Engineer: The target is 5-formyltetrahydrofolate cyclo-ligase from Cohnella, and the sequence used may be only one domain of it.

Target sequence: MDSHADGMDKSEWRRRMAAARDAVPLETRVQWSERLCRNVESEILAPLRSRLGRQLTLCAYGAFRSEADPLPLARSCWRLGDTVAAPRMSNGSMELRVVRSPGDWRPGRWGVPEPDPSSTDALPVTHAPDVVLVPGLAFHPDGSRLGYGGGYYDRFYAAQRALGHEEIYWIGFAWSIQLTERPLPREPHDLRLDALVTEETVIWWSGGGQ

Starting binder sequence: MTDKELVKEGKRLRYEVIDMAREGTLTIEDVKERIKRLEGLIAEVKSEPSKKILKEIKKILEQGLKEMEAQ

This is the structural model for those sequences.
């Protein structure tokens, strides 16, 4: 019913992209997640550590359903002495908590993994992460992203900028199959990514710099 | 329905709740309806491992429902 110039509404788009991701076999998703994490390490984190001369703070979500899984990267970060923080959604906003092992991600509301507030320390609001891994259902080479609909990452992005935290790298973290040929619906306050990393490639956007 | 199909359906019901919650359209009635449907799946499933999976999904939805009702 949508004569809206080539697009289905966001809900239908989300459902279709989630289904396509779900169709990827678990064994393949494991292999792709490992390669994706290696690409983030080699193309983003290692150069950044070298340039800054210090360990990093990485924000990494806990994978759910058929999401790309950043756990292999978190493990590498722990070995190298980086801090890993994970988002917890609370009262319409996203707070970060320090995670030190896979067990610090526990089932949250509806069983979605999140850091357990009873056993993890909050990352102080004044402590900006160096890199934020941004999940989503679809991404386009023009920098547009279709998220899960809650707006949590977009609000977190705005909050970090309001705090003056303008040196954060916002990195899309996704499978190559989540790249679309058609531009995605945009909202005025959508998060602006610096790069997208997949198991196959890295795409930098002009607004994200180097 | 096979036990595998029943477990798949239980997982789908949970994913529907998550999707509606993320979109901001989830109601208490939506969750209650899915819990009732899960009870039907649990009654039908035969193997203990499959039943355990479905009961865990039901427990997840029940906890979330309690949190919604407390708000």
């Amino acid at each position: 019913m949508d004569s809206h110039a080539d697009g289905m509404d966001k809900s239908e788009w989300r459902r279709r992209m989630a289904a396509a991701r779900d169709a990827v076999p678990l064994e393949t998703r494991v292999q792709w997640s490992e390669r994706l994490c290696r690409n983030v390490e080699s193309e983003i984190l290692a150069p950044l550590r070298s340039r800054l001369g210090r360990q990093l703070t990485l924000c990494a979500y806990g994978a759910f359903r058929s999401e790309a899984d950043p756990l292999p990267l978190a493990r590498s970060c722990w070995r190298l002495g980086d801090t890993v923080a994970a988002p917890r959604m609370s009262n319409g906003s996203m707070e970060l908590r320090v995670v030190r092992s896979p067990g610090d991600w526990r089932p949250g509301r509806w069983g979605v993994p999140e850091p357990d507030p009873s056993s993890t320390d909050a990352l102080p609001v004044t402590h900006a992460p160096d890199v934020v891994l941004v999940p989503g259902l679809a991404f386009h080479p023009d920098g547009s992203r279709l998220g899960y609909g809650g707006g949590y990452y977009d609000r977190f992005y705005a909050a970090q900028r309001a705090l003056g935290h303008e040196e954060i790298y916002w990195i899309g973290f996704a499978w190559s199959i989540q790249l679309t040929e058609r531009p995605l619906p945009r909202e005025p306050h959508d998060l602006r990514l610096d790069a997208l990393v997949t198991e196959e490639t890295v795409i930098w956007w002009s607004g994200g710099g180097q | 329905m096979t036990d595998k199909e029943l477990v798949k359906e239980g997982k789908r019901l949970r994913y529907e709740v998550i999707d509606m919650a993320r979109e901001g359209t989830l109601t208490i009635e939506d969750v209650k309806e899915r819990i009732k449907r899960l009870e039907g799946l649990i009654a039908e499933v035969k193997s203990e491992p499959s039943k355990k999976i479905l009961k865990e999904i039901k427990k997840i939805l029940e906890q979330g429902l309690k949190e919604m009702e407390a708000q």

Analyst: Every structure and every outcome discussed here is computed, not measured at the bench, so whether any of these designs really binds is unknown.

Engineer: Start with R12M. What does R12 do on the binder's first helix?

Analyst: R12 has no steady contact with the target. The variant ranks level with the parent sequence, so the parent stays as it is. M12 only grazes target R65. A contact that light gives little reason to expect a change.

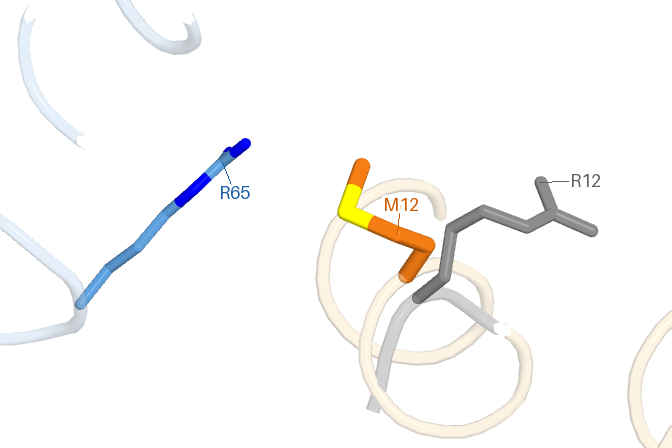
Close-up of R12M beside target R65, with the old side chain gray, the new one orange and the target blue. In every panel, a dashed line is a polar contact in that particular model; some don't hold up in repeat predictions, and the text doesn't count them.

Engineer: Next is V31M, on the second helix. V31 lies against target W110. Does a longer, more flexible side chain suit that spot?

Analyst: The variant ranks far lower than the parent sequence, and V31 is kept. The model no longer settles on a confident placement for the binder, so no new contacts can be read. A likely reason is size: methionine is longer than valine, and the space beside W110 may not admit it.

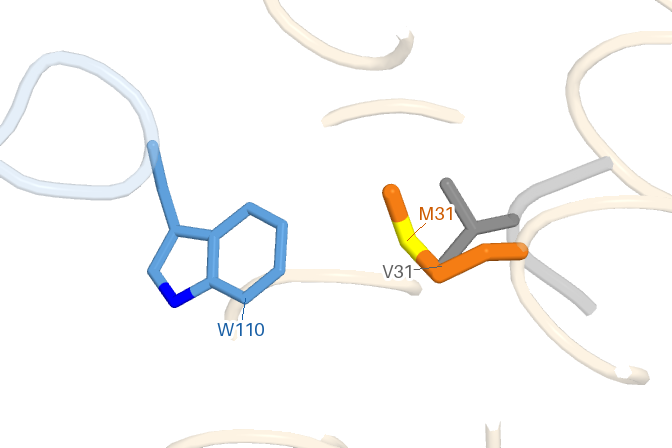
Close-up of V31M with target W110.

Engineer: Now two substitutions together on the third helix, L61I and G64V. What do the original residues touch?

Analyst: L61 packs against target W110, and G64 just brushes the same tryptophan. With both changed, the variant is far inferior by the score, so neither is carried forward. The predicted complex loses its confident arrangement. Valine adds bulk where glycine has no side chain, which may crowd the interface, but the pair can't show which substitution does the damage.

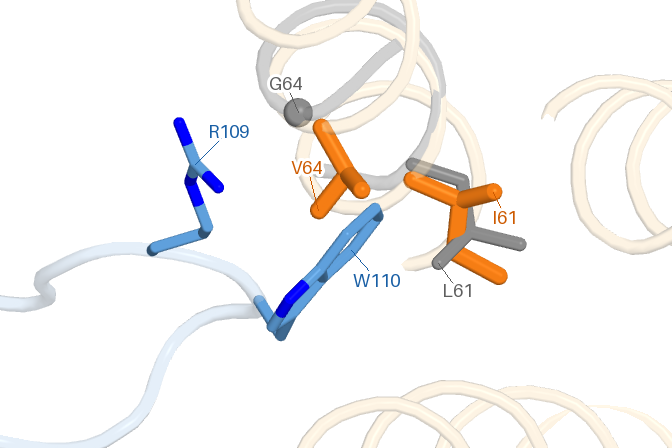
Close-up of L61I and G64V near target R109 and W110, with the variant laid onto the earlier design's pose.

Engineer: Another pair, on the first helix: D19E and E23A. D19 sits lightly near target R65, while E23 hydrogen-bonds to target S11.

Analyst: This variant is expected to be a weaker binder than the parent sequence, which stays unchanged. E19 does form a salt bridge with target R65, and binder R22 gains one with target E67. Against that, A23 loses the bond to S11 and only skims Y148, G149 and G150. Alanine has no polar group to replace glutamate's, which may outweigh the gains, though the two substitutions aren't separated.

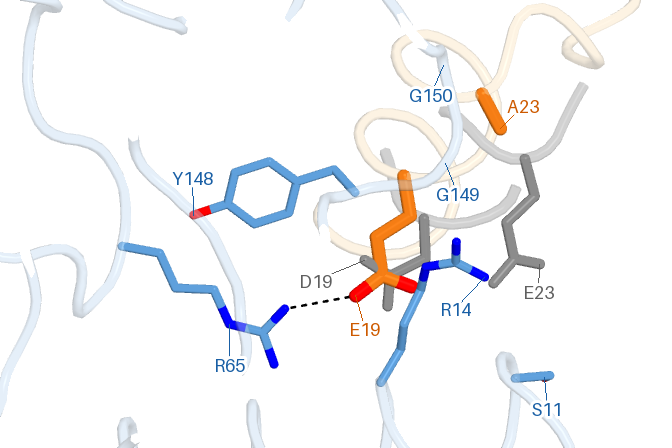
Close-up of D19E and E23A with target S11, R14, R65, Y148, G149 and G150.

Engineer: What about I18F? I18 is on the first helix, against target F64, W110 and V112.

Analyst: In silico, the variant underperforms the parent sequence by a wide margin, and I18 remains. No reliable pose comes out of the prediction, so the fate of those three contacts is unknown. Phenylalanine is greasy like isoleucine but bulkier, so the likelier problem is size, not polarity.

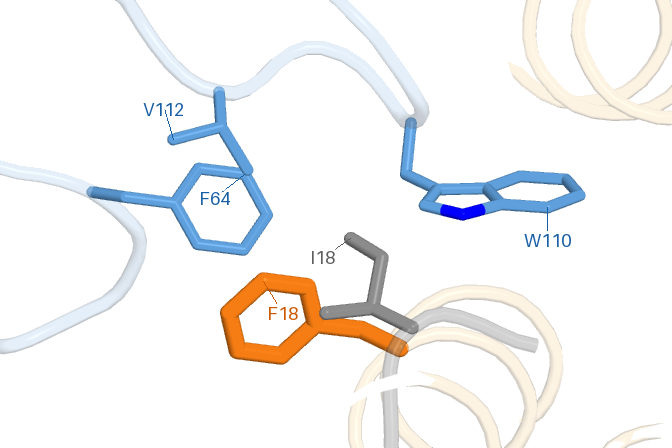
Close-up of I18F with target F64, W110 and V112.

Engineer: Then E67I, on the third helix. It trades an acid for a hydrophobic side chain. What is the acid doing?

Analyst: E67 makes a salt bridge with target R109. Replacing it leaves the predicted ranking essentially unchanged, and the parent sequence keeps E67. I67 rests against R109 instead. Contact with the carbon-rich part of the arginine side chain may make up for the lost charge pairing.

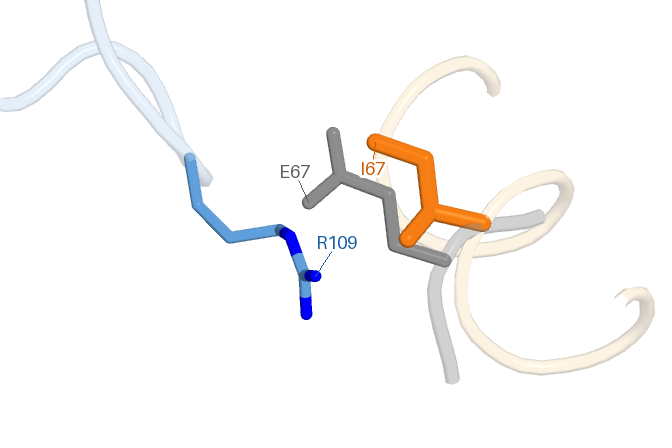
Close-up of E67I with target R109.

Engineer: Back to position 31, with V31A. The valine's partner is target W110. Is a smaller residue enough?

Analyst: The modelled interaction gets weaker, so V31 stays. A31 has no steady contact with the target, even though binder R22 picks up a salt bridge with target E67. Alanine probably offers too little hydrophobic surface to reach W110, and the new charge pair doesn't make up for it.

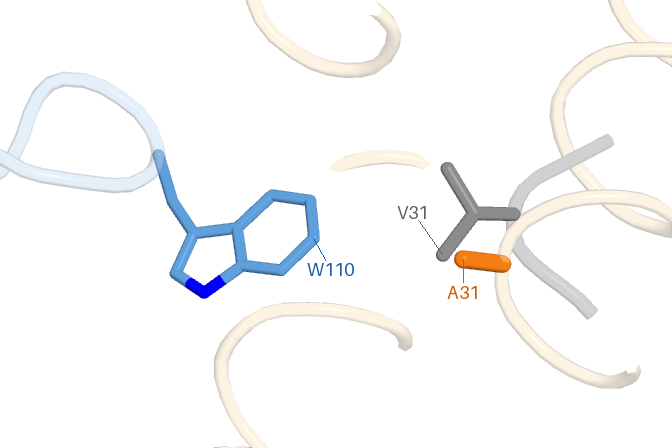
Close-up of V31A with target W110.

Engineer: Consider Y15M combined with E67Q. Y15 lies against target F64 and R65 from the first helix, and E67 is the salt-bridge partner of target R109.

Analyst: Together they rank lower than the parent sequence, and both original residues are retained. M15 still covers F64 and R65, and Q67 hydrogen-bonds to R109. The contacts therefore survive in altered form. Losing the aromatic ring at 15 and the negative charge at 67 could each matter, and this variant doesn't say which does.

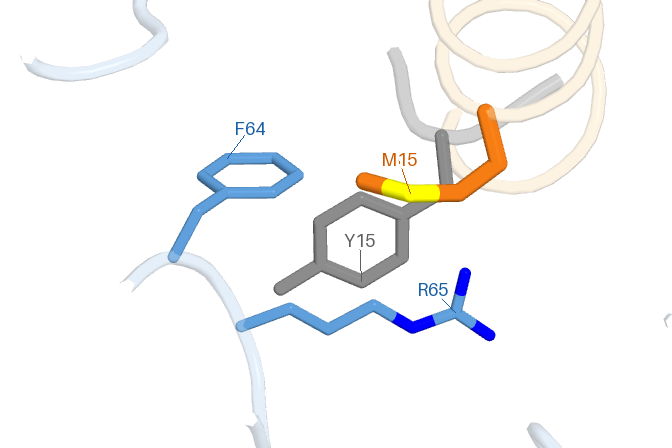
Close-up of Y15M with target F64 and R65.

Engineer: Y15Q tests that first-helix position alone. Can a polar side chain stand in for the tyrosine against F64 and R65?

Analyst: By the score, it is greatly inferior to the parent sequence, so Y15 is kept. The binder has no trustworthy predicted placement once the substitution is made. Glutamine lacks the aromatic ring and is much more polar, a poor match for F64, which probably contributes to the loss.

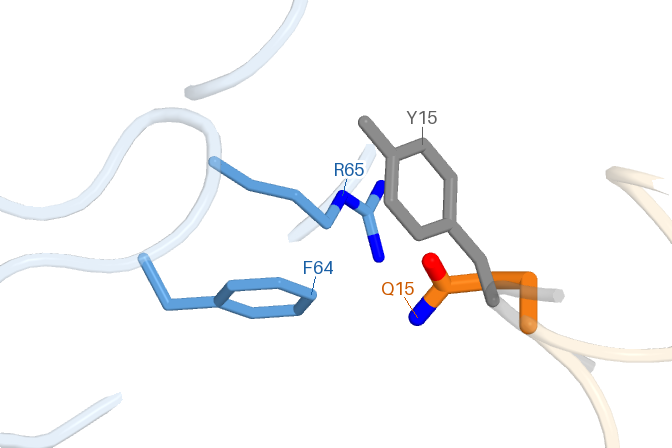
Close-up of Y15Q with target F64 and R65.

Engineer: R22K keeps the positive charge. What does R22 contribute in the parent sequence?

Analyst: Its side chain lies against target Y148, and its backbone hydrogen-bonds with the backbone of target G150. The variant is predicted to bind less well, so R22 stays. Yet K22 shows the same two kinds of contact. The listed contacts don't explain the drop; they show only that keeping the charge isn't enough.

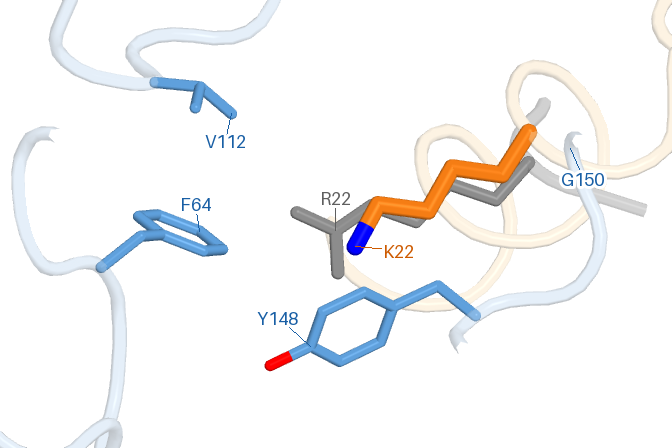
Close-up of R22K with target F64, V112, Y148 and G150.

Engineer: How about L26I, in the loop after the first helix? L26 is another residue packed against target W110.

Analyst: There is no meaningful difference in the ranking, and the parent sequence keeps L26. I26 also packs against W110. The two side chains are equally hydrophobic in character and have the same number of atoms, so the loop seems able to use either.

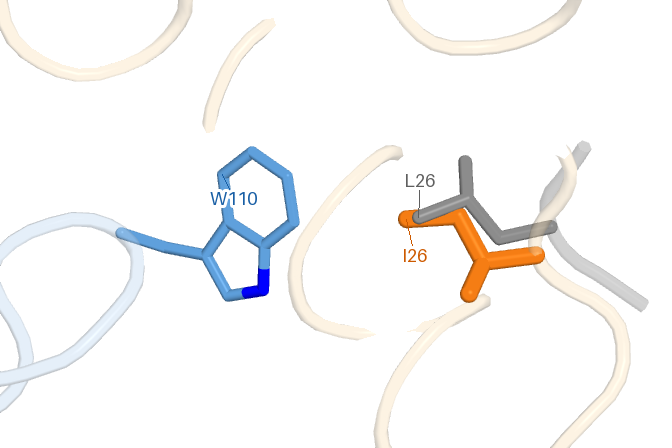
Close-up of L26I with target W110.

Engineer: V31L adds just one carbon to the second-helix valine that meets W110. Is that tolerated?

Analyst: The variant ranks below the parent sequence, and V31 holds its place. L31 still packs against W110, so the contact itself isn't lost. The small increase in size, or the different branching, may fit less well, but the contact list alone can't settle that.

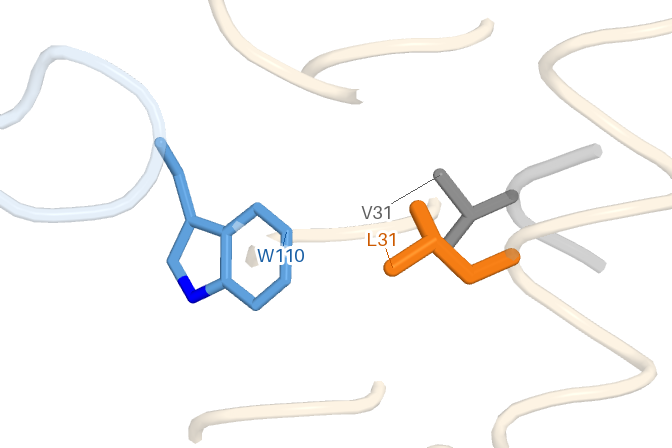
Close-up of V31L with target W110.

Engineer: And V31F? An aromatic side chain might stack on W110 where the valine now sits.

Analyst: The predicted interaction is much weaker, and V31 is retained again. No stacking can be claimed, because the model gives no dependable pose. Phenylalanine is far larger than valine, so the likely reason is again lack of room, whatever the appeal of pairing two aromatic rings.

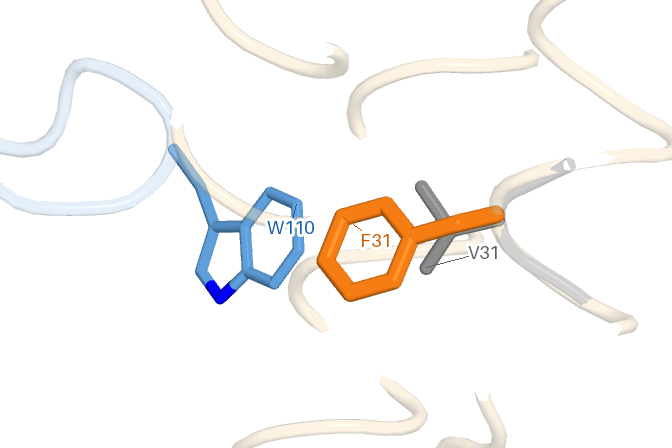
Close-up of V31F with target W110, with the variant laid onto the earlier design's pose.

Engineer: Next, I18V and R22Y together, both on the first helix. I18 touches target F64, W110 and V112, while R22 covers Y148 and bonds through its backbone to G150.

Analyst: The pair outperforms the parent sequence in silico, so both substitutions are carried forward. V18 keeps all three of its partners. Y22 still lies against Y148 and keeps the backbone bond to G150. An aromatic ring may suit the tyrosine surface better than a charged chain does, but the gain belongs to the pair, with no way to divide it.

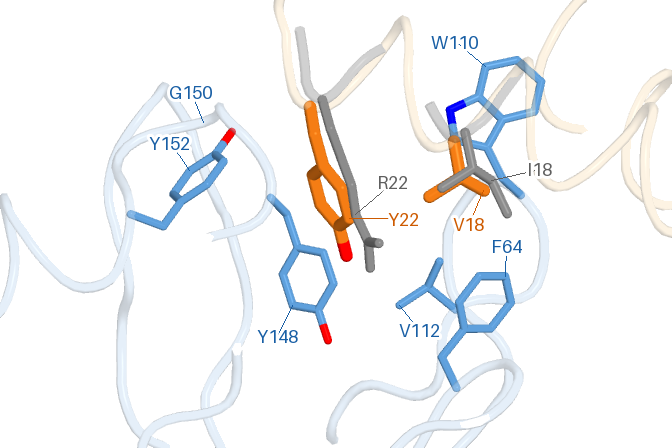
Close-up of I18V and R22Y with target F64, W110, V112, Y148, G150 and Y152.

Engineer: With V18 and Y22 in the parent sequence, try R12M again. R12 still has no steady partner on the target.

Analyst: This time the variant is expected to be a stronger binder than its parent, and M12 is carried forward. Its contact is the same faint touch on target R65 as before. Removing a positive charge near another arginine could help, but that would apply in the earlier background too. The contacts don't explain why the benefit appears only now.

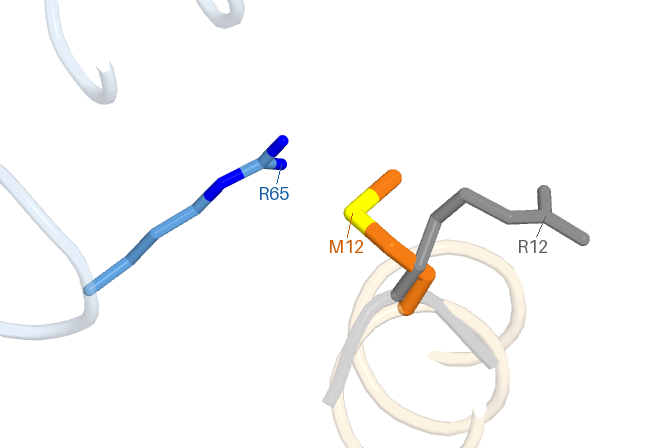
Close-up of R12M with target R65.

Engineer: R14Q follows, one turn or less along the same helix. What is binder R14 touching now?

Analyst: In the current parent sequence it makes only slight contact with target F64, W110 and G111. The variant ranks higher, so Q14 joins M12, V18 and Y22. Q14's side chain hydrogen-bonds to the backbone of W110. A shorter, uncharged polar group may fit that role better than a long charged one.

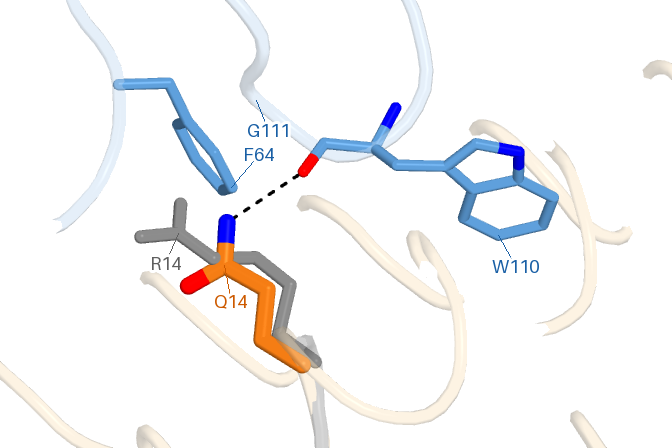
Close-up of R14Q with target F64, W110 and G111.

Engineer: G64L returns to the third-helix glycine, which lightly touches target R109 and W110. Could a large hydrophobic side chain gain more from W110?

Analyst: The variant falls far behind the parent sequence, and G64 is kept. L64 does pack against W110, and binder A21 and Y22 also gain contact with it. But V17, L26 and V31 all lose theirs. The added bulk probably shifts how the binder sits around the tryptophan, trading away an established set of contacts.

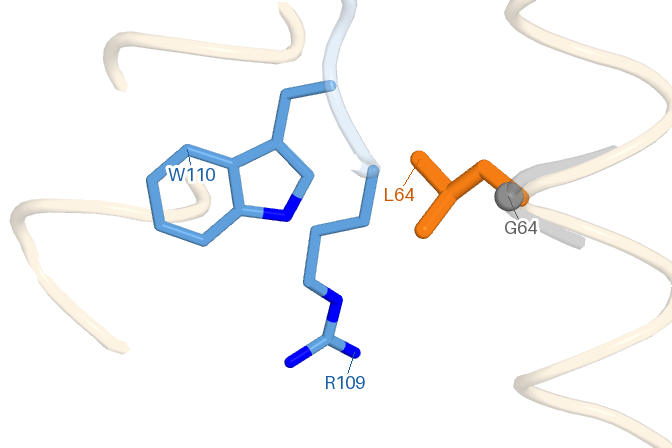
Close-up of G64L with target R109 and W110.

Engineer: What does I60N do? I60, on the third helix, packs against target W110 and G111.

Analyst: The variant is on a par with the parent sequence, which therefore keeps I60. N60 still sits against both W110 and G111. Asparagine is polar and isoleucine is not, so this position seems less dependent on a greasy side chain than its neighbors suggest.

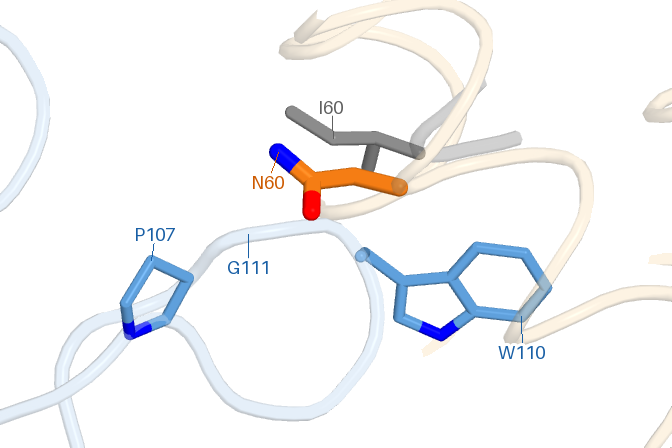
Close-up of I60N with target P107, W110 and G111.

Engineer: Which sequence stands as the best overall, and how does it differ from the start?

Analyst: It carries R12M, R14Q, I18V and R22Y, and its predicted ranking is far above that of the starting design.

Best binder sequence: MTDKELVKEGKMLQYEVVDMAYEGTLTIEDVKERIKRLEGLIAEVKSEPSKKILKEIKKILEQGLKEMEAQ

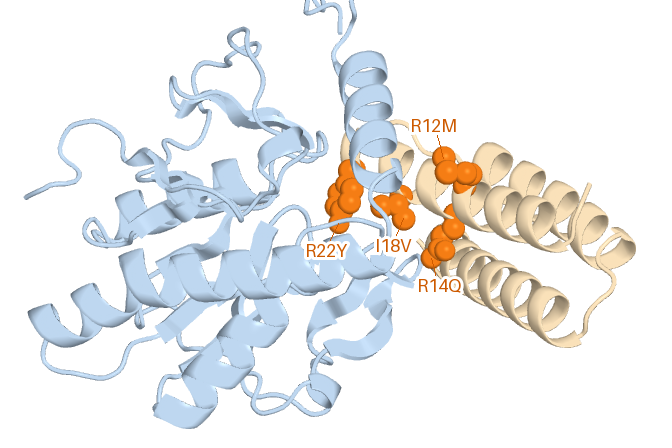
The whole final complex, with the target pale blue, the binder pale orange and the side chains that differ from the start shown as orange spheres.

Engineer: What does this target want from a binder, then?

Analyst: The predictions favor a fitted hydrophobic surface around target W110, supplied by V17, V18, L26, V31, I60, L61 and M68. Fit matters more than bulk. At 31, valine beats alanine, leucine, methionine and phenylalanine. At 18, phenylalanine fares badly, while valine works as part of a successful pair. Position 26 accepts leucine or isoleucine, and 60 tolerates even asparagine. Position 64 is best left as glycine: leucine is strongly disfavored there, and valine fails alongside L61I.

Beside target F64 and R65, tyrosine at 15 is the safe choice. Glutamine does badly, and methionine does worse in a variant that also changes E67. Near target Y148, tyrosine at 22 belongs to the favored pair, whereas lysine is inferior to the original arginine.

Polar contacts around the edge need matching too. Glutamine at 14 suits the W110 backbone. In the final model, D19 pairs with target R65, and E23 bonds to target S11 and pairs with target R14; changing both acids together is unfavorable. E67 pairs with target R109, but isoleucine does equally well there. Methionine at 12 helps only in the later background, so its value may depend on the residues around it. Above all, avoid forcing larger side chains in around W110, and avoid assuming that a preserved contact means preserved predicted strength.